# Edits to a nanobody against a Desulfovibrio phosphohydrolase

The target is a phosphohydrolase from Desulfovibrio: MKCTSRSDSSTAGTSRPLADLPRLPGLGRQANTVPGDEACFALWDKYDMLPNIRRHSLLVAHIATSLAARAADLGFGVNVDEVRAGGLLHDIAKTYCVRHGGSHAQVGAAWTVAETGNYAIAQGVMMHVWWPWPLPEGSSICALPFFVMYADKRVRHDACVSLEERYDDLLGRYGHSEAAREGIYAAFRQGKNIESALSAQLGWTLYEDSFDCGRLVP

The starting nanobody, numbered sequentially along its chain, is: EVQLVESGGGVVQPGRSLRLSCAASGFPVGNGLMHWVRQAPGKGLEWIGNIFFEGYTKYNPSLKSLVTISRDDSTNTLYLQMNSLRAEDTAIYYCARGPGGRRRGNFKYWGKGTLVTVSS

Computed backbone of the complex, before any changes:
């Protein structure tokens, strides 16, 4: 599998599947290892993830898995186990980057590739903070990056919250300049657009759903 | 100093409409999440809905078709439009600011409220 053969689809019509992103040479025929929960927890121990980040990641994985399971039940081509691993690993570098700086999305993606060889999971980790391209149309929104990104935006610490509540909290903490507020507003708009698209494809009113998070974190 | 002052309450006939106002000072109403909440006599607090920047709104599903929340950034004022009022809408109506919603219930800033009585 070659990077160039996948990039050619960029000249096609009005929408593109996210799976067309290039892959690293030599990993094109990757083992596509999908770590289960126990392997992900071992990675959490290896990278010294703080307890609060672990609780957050469990809830993100739960929500992302619920969305992926619904998509799979509807016949969309989604690997639910990959989505769950993406949720569990999305903040794998967060403890390190809180302590030392840097982008936890970029460092985490590098660690995910190094530990699993799974480029699809690593892409979800890399892009979970901000999706820098136009959102895909139709059923292509039902993919790992958007399940993980949306789930992450619906969890503040270890509780499910609305996107509005999450971003109001961010504004209160970080929205002290026009530039900071504009960045937070842009991220909120992207989150709402993903929510609307997923809700339409899944036939599920996501903005009112608690995803049974209270049962998981009492 | 953050201050919220509700107005527009009073006695209104069943079936009529009413618009409540919340004048805010000390912060721009458009920069964060603003809520309407009510308390009927002898009842607990009931969350009505909220509005966020760019006019994103959410409503209590039981009230969704009966109410509309809006704001005017130039006057720094939040509004609650209520339609087809009934006796069960008799309550003290508050605007509030801060994190939360009907599942959270713990707002940092509240107004003193405005009483709406729906009576013939």
């Amino acid at each position: 599998m070659k990077c160039t053969s996948r990039s050619d689809s960029s000249t096609a019509g009005t929408s593109r599947p996210l799976a067309d992103l290039p892959r690293l040479p030599g990993l094109g025929r990757q083992a596509n290892t999908v770590p289960g929960d126990e392997a992900c927890f071992a990675l959490w121990d290896k990278y010294d993830m703080l307890p609060n980040i672990r609780r957050h990641s469990l809830l993100v994985a739960h929500i992302a898995t619920s969305l992926a399971a619904r998509a799979a039940d509807l016949g969309f081509g989604v690997n639910v186990d990959e989505v769950r691993a993406g949720g569990l690993l999305h903040d794998i570098a967060k403890t390190y980057c809180v302590r030392h700086g840097g982008s936890h999305a970029q460092v985490g993606a590098a660690w995910t590739v190094a530990e699993t060889g799974n480029y699809a999971i690593a892409q979800g980790v890399m892009m979970h903070v901000w999706w820098p391209w136009p959102l895909p149309e139709g059923s292509s929104i039902c993919a790992l990056p958007f399940f993980v990104m949306y789930a992450d935006k619906r969890v503040r610490h270890d509780a499910c919250v609305s996107l509005e509540e999450r971003y109001d909290d961010l504004l209160g903490r970080y929205g002290h300049s026009e530039a900071a507020r504009e960045g937070i507003y842009a991220a909120f708009r992207q989150g709402k657009n993903i929510e609307s698209a997923l809700s339409a494809q899944l036939g599920w009113t996501l903005y009112e759903d608690s995803f049974d998070c209270g049962r998981l974190v009492p | 100093e953050v201050q919220l002052v509700e107005s527009g309450g009073g006695v209104v006939q069943p079936g009529r409409s009413l618009r409540l106002s919340c004048a805010a000072s000390g912060f721009p109403v458009g920069n964060g999440l603003m809520h309407w909440v009510r308390q009927a006599p002898g009842k607990g607090l009931e969350w009505i809905g909220n509005i966020f920047f760019e006019g994103y709104t959410k409503y209590n599903p039981s009230l969704k078709s009966l109410v509309t929340i809006s704001r005017d950034d130039s006057t720094n004022t939040l509004y609650l439009q209520m339609n087809s009022l009934r006796a069960e809408d008799t309550a003290i109506y508050y605007c509030a600011r801060g994190p939360g919603g009907r599942r959270r219930g713990n707002f940092k800033y509240w107004g003193k409220g405005t009483l709406v009585t729906v009576s013939s």

All structures and binding effects described here are computed, and none has been measured.

The first step is E54D in the binder's CDR2, where the glutamate forms a salt bridge with target R189. The E54D variant is predicted to bind the target far worse, and it cannot be placed reliably. Aspartate keeps the charge but is one methylene shorter, so reach probably matters here.

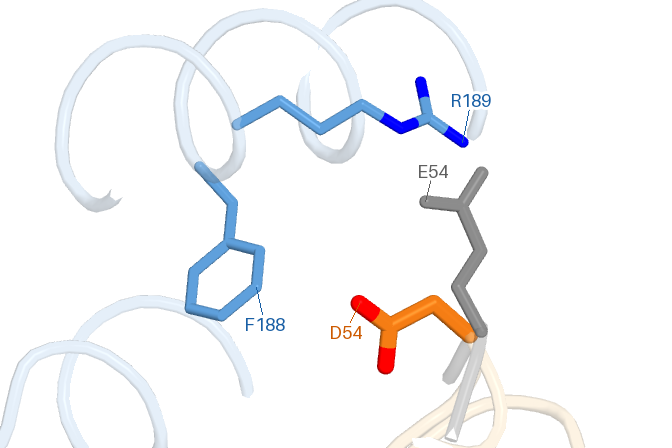
E54D is shown with target F188 and R189, the old side chain in gray, the new one in orange and target residues in blue. In every panel, a dashed line is a polar contact in that particular model; the text goes by what most predictions agree on, which may be fewer bonds.

F52I replaces a CDR2 ring that rests against target E164, Y167, D168, L171 and F188. In terms of predicted binding, F52I is a large step backward from the starting design. No dependable binding mode emerges. Isoleucine is also hydrophobic, but its branched chain probably cannot cover this helical surface as a flat ring does.

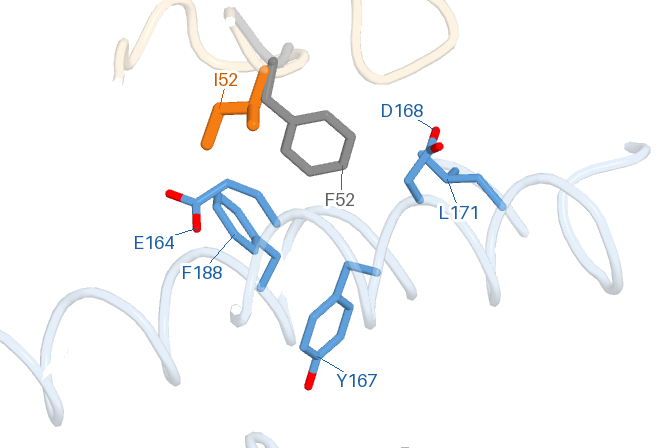
F52I is overlaid on the earlier pose, with target E164, Y167, D168, L171 and F188.

The next step pairs N31Y in CDR1 with G100L in CDR3. Binder N31 grazes target L171 and Y185, while G100 brushes target E165. Adding both edits is expected to leave binding about the same, so neither is kept. Y31 lies against target R181 and makes a backbone hydrogen bond to target Y185, while L100 finds no lasting partner. Binder F53 gains contact with target R189, and binder K58 stops packing against target Y207. These changes may offset one another.

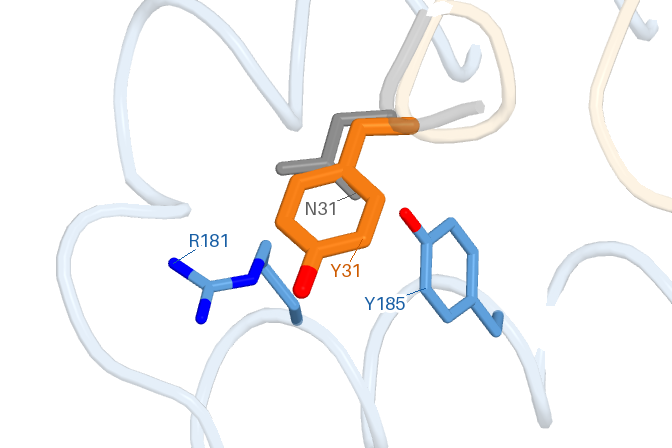
N31Y is shown with target R181 and Y185.

F52R puts a positive charge in place of the CDR2 ring, whose target neighbors include the acidic E164 and D168. The computed outcome is a large loss of binding, with no trustworthy pose. Any attraction to those acids apparently cannot replace the ring's fit against target Y167, L171 and F188.

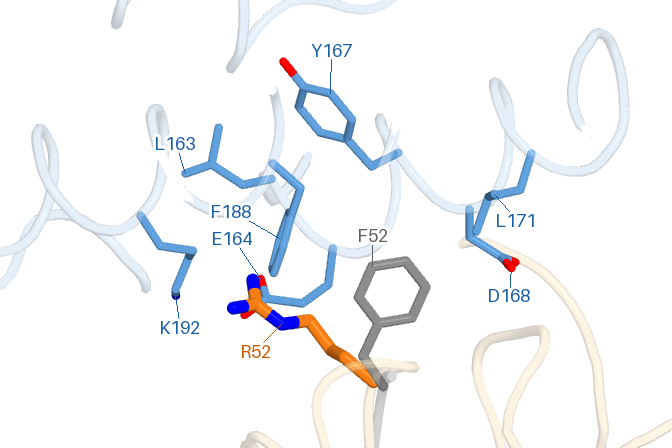
F52R is overlaid on the earlier pose, with target L163, E164, Y167, D168, L171, F188 and K192.

L33E changes a CDR1 leucine that lies against target E164, E165 and D168 and makes a backbone hydrogen bond to D168. This variant is modelled as a far weaker binder than the starting design. Its placement is uncertain, but repulsion between the new carboxylate and the acidic patch is a likely cause.

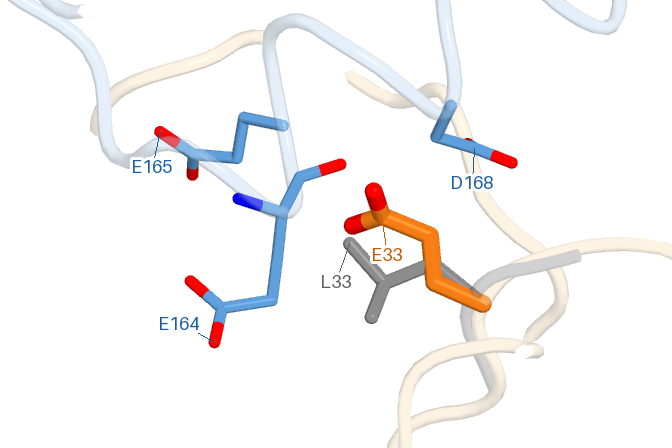
L33E is overlaid on the earlier pose, with target E164, E165 and D168.

L33N puts a neutral amide at the same acidic patch, together with R104G in CDR3, where the arginine has no regular target partner. The pair is predicted to destabilize the complex greatly, leaving no well-defined pose. Losing the leucine's packing is a plausible reason, although the two edits cannot be separated.

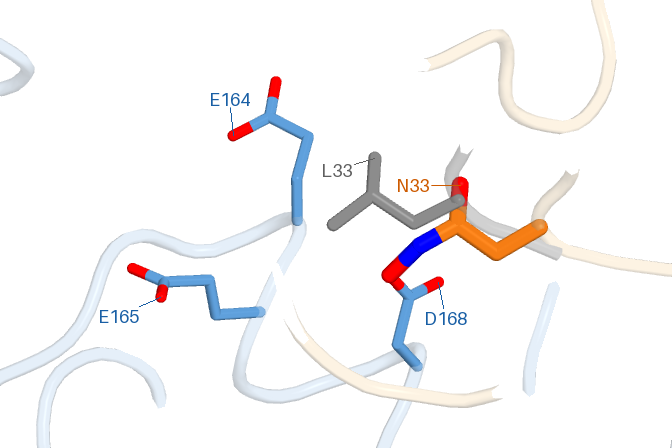
L33N is shown with target E164, E165 and D168.

N31R lengthens the CDR1 residue that lightly touches target L171 and Y185. The N31R variant is predicted to bind the target better and becomes the best design so far. R31 lies against target R181 despite their like charges. Arginines can stack, but Y31 also reaches R181 in a variant that gains nothing, so this contact does not fully explain the result.

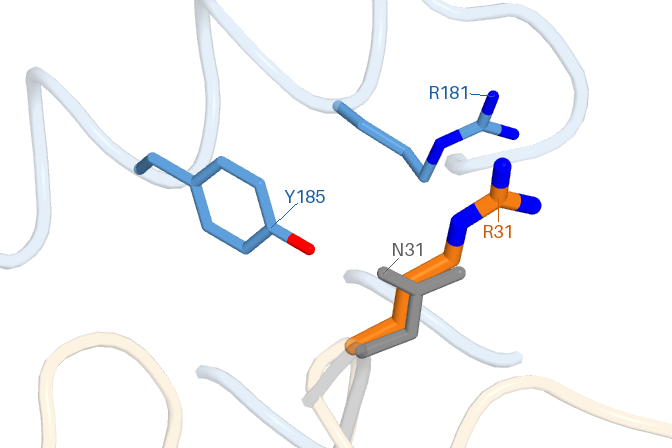
N31R is shown with target R181 and Y185.

With R31 carried forward, G30F and L33Y add two rings to CDR1. G30 skims target Y185, and L33 sits against target E164, E165 and D168. In terms of computed binding, the pair falls far behind the best design so far. No reliable pose is found. Either ring could crowd the interface, and losing the glycine could also strain the loop.

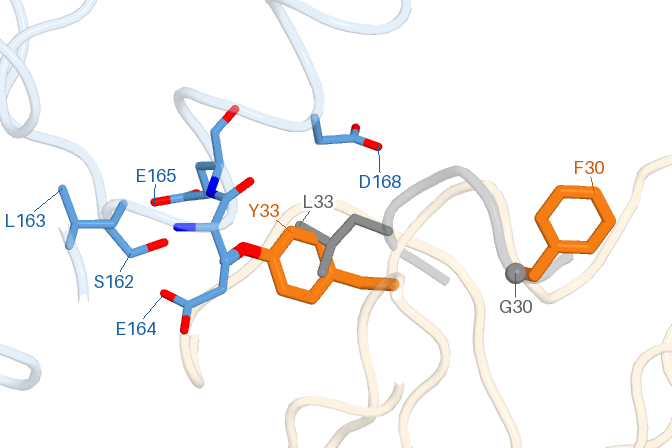
L33Y and G30F are shown with target S162, L163, E164, E165 and D168.

E54D again shortens the salt-bridge partner of target R189, this time alongside R103F at a CDR3 position with no consistent target contact. Adding these edits is expected to make binding far weaker. The binder finds no clear placement. E54D alone is already very costly in the predictions, so this step reveals little about R103F.

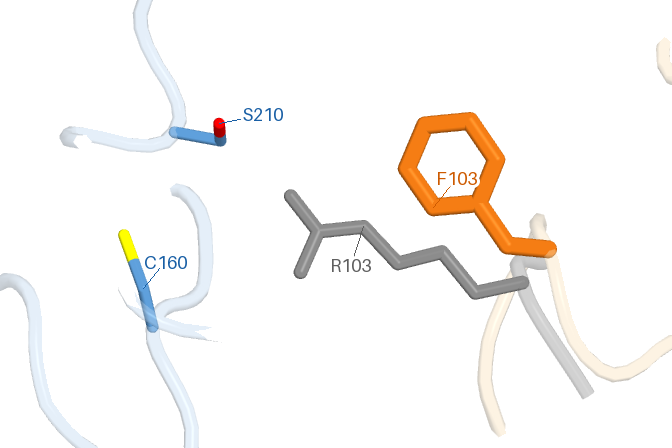
R103F is overlaid on the earlier pose, with target C160 and S210.

R31E reverses the CDR1 charge beside target R181, while F52N replaces the CDR2 ring that meets target Y167, L171, F188 and their acidic neighbors. The predicted outcome is a large loss of binding, with the pose unresolved. Given the other edits at binder position 52, the missing ring could be enough to account for this, and the effect of R31E remains unknown.

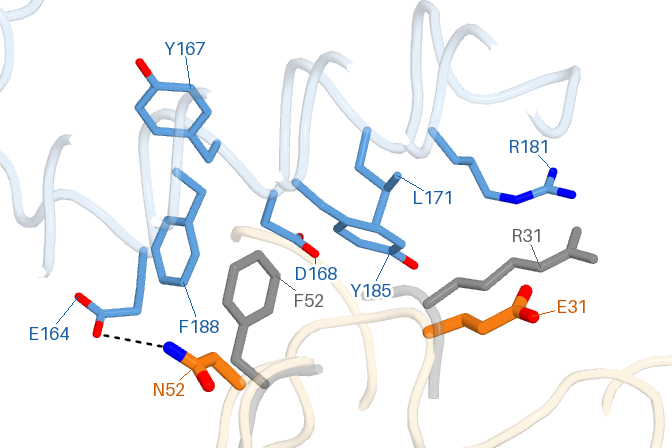
F52N and R31E are shown with target E164, Y167, D168, L171, R181, Y185 and F188.

F52G removes the CDR2 side chain from that same target surface altogether. The F52G variant is computed to be a far weaker binder than the best design so far, and it has no convincing pose. Glycine adds neither bulk nor charge, which suggests that loss of the ring is the problem common to the edits here.

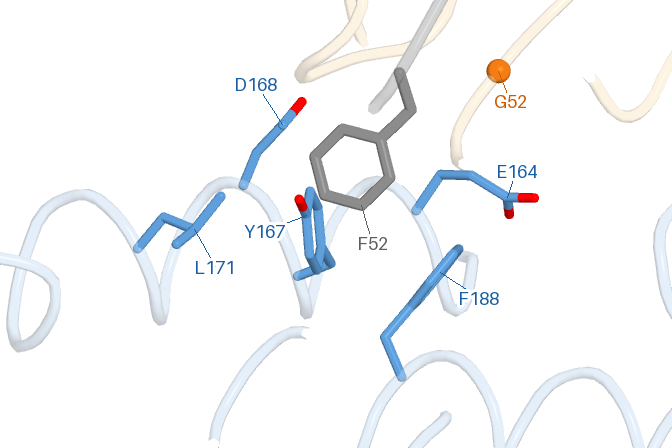
F52G is shown with target E164, Y167, D168, L171 and F188.

Y56K replaces a CDR2 tyrosine that leans on target F188 and K192. The edit is predicted to destabilize the complex severely. K56 keeps only a glancing contact with F188 and none with K192. It probably gives up aromatic packing while bringing a positive charge near the target's lysine.

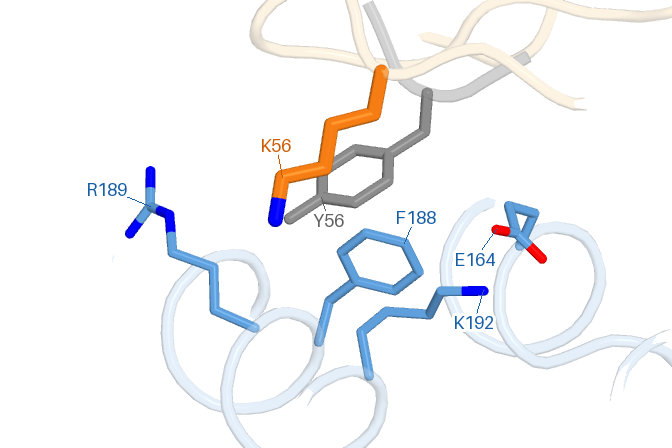
Y56K is shown with target E164, F188, R189 and K192.

G105L adds a side chain at a CDR3 position that has no persistent contact with the target. The G105L variant binds better in the prediction and is carried forward with N31R. L105 has no steady target partner either, but binder P99 now meets target D169, and binder R104 rests on target V161 and forms a salt bridge with target E165. The leucine may act indirectly, by favoring a different loop shape.

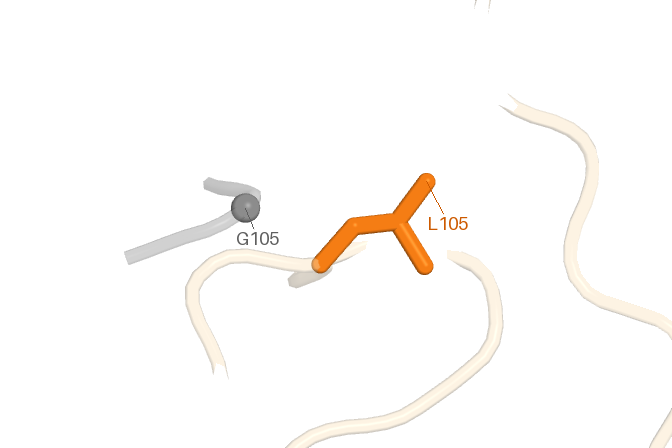
G105L is shown, with no target residue near enough to be drawn.

Y56F removes only the hydroxyl from the CDR2 ring that touches target F188 and K192. In terms of predicted binding, Y56F is a step backward from the best design so far. F56 retains the contact with F188 but loses K192. The penalty is smaller than for Y56K, suggesting that ring and hydroxyl both contribute.

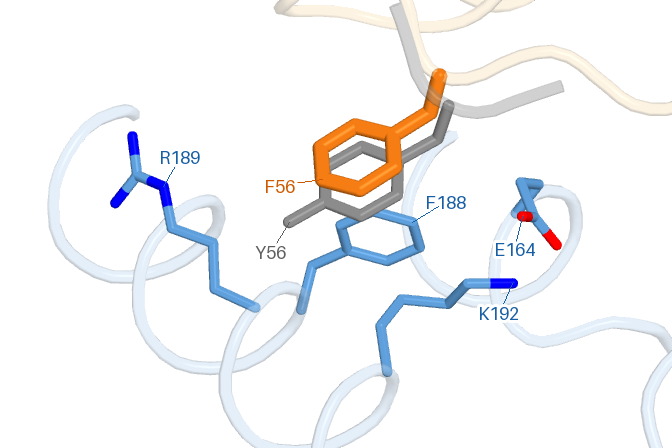
Y56F is shown with target E164, F188, R189 and K192.

G32H in CDR1 comes with K58S in CDR2. G32 grazes target D168, and K58 at this stage lies against target E164. Adding both is expected to make binding tighter, and both are kept. H32 still only brushes D168, while S58 settles against target Y207. Binder P61 reaches target E208, and binder R102 gains a backbone hydrogen bond to target E165. Binder F53, P99 and R104 lose their packing against target R189, D169 and V161, respectively. The binder seems to shift its seating, and neither edit can be credited alone.

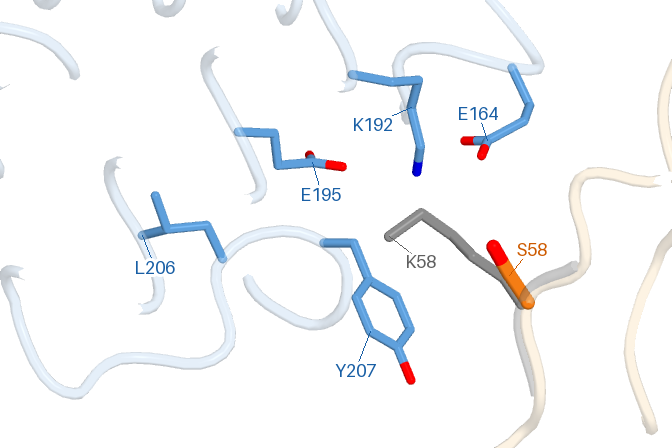
K58S is shown with target E164, K192, E195, L206 and Y207.

F53D and Y59V both alter CDR2, where F53 rests on target Y185 and F188 and Y59 just reaches target Y207. The modelled outcome is a loss of binding, so neither is kept. D53 still touches Y185 and F188 and adds a salt bridge with target R189. Binder R31 gains a salt bridge with target E178 and a backbone hydrogen bond to target R181. However, binder L33 and R102 lose their contacts with target E165, and binder P61 leaves target E208. The new polar contacts probably fail to repay these losses and the missing ring, though Y59V may share the cost.

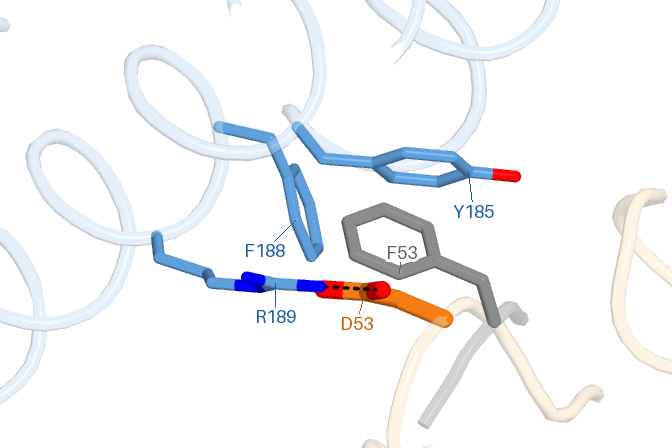
F53D is shown with target Y185, F188 and R189.

The best design overall carries N31R, G32H, K58S and G105L, and is predicted to bind far better than the start, with a confidently modelled interface: EVQLVESGGGVVQPGRSLRLSCAASGFPVGRHLMHWVRQAPGKGLEWIGNIFFEGYTSYNPSLKSLVTISRDDSTNTLYLQMNSLRAEDTAIYYCARGPGGRRRLNFKYWGKGTLVTVSS

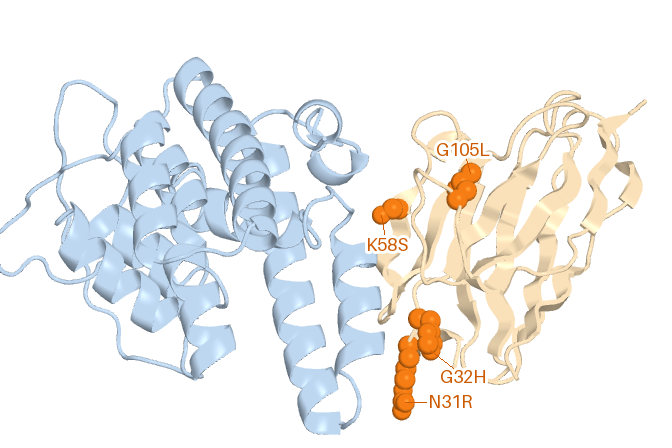
The whole final complex shows the target in pale blue, the binder in pale orange and the side chains that differ from the start as orange spheres.

For this target, the predictions favor a binder that lays CDR2 rings against the helical surface around target F188. Binder position 52 calls for phenylalanine over every alternative tried, position 56 for tyrosine with its hydroxyl, and position 53 probably for a ring as well. Beside them, binder position 54 needs the reach of glutamate toward target R189, and position 33 does best as leucine against target E164, E165 and D168.

Around this core, the predictions favor arginine at binder position 31, leucine at 105, and histidine at 32 together with serine at 58. They argue against trading the rings for smaller or charged side chains, shortening the salt-bridging glutamate, or placing an acid against the target's acidic patch.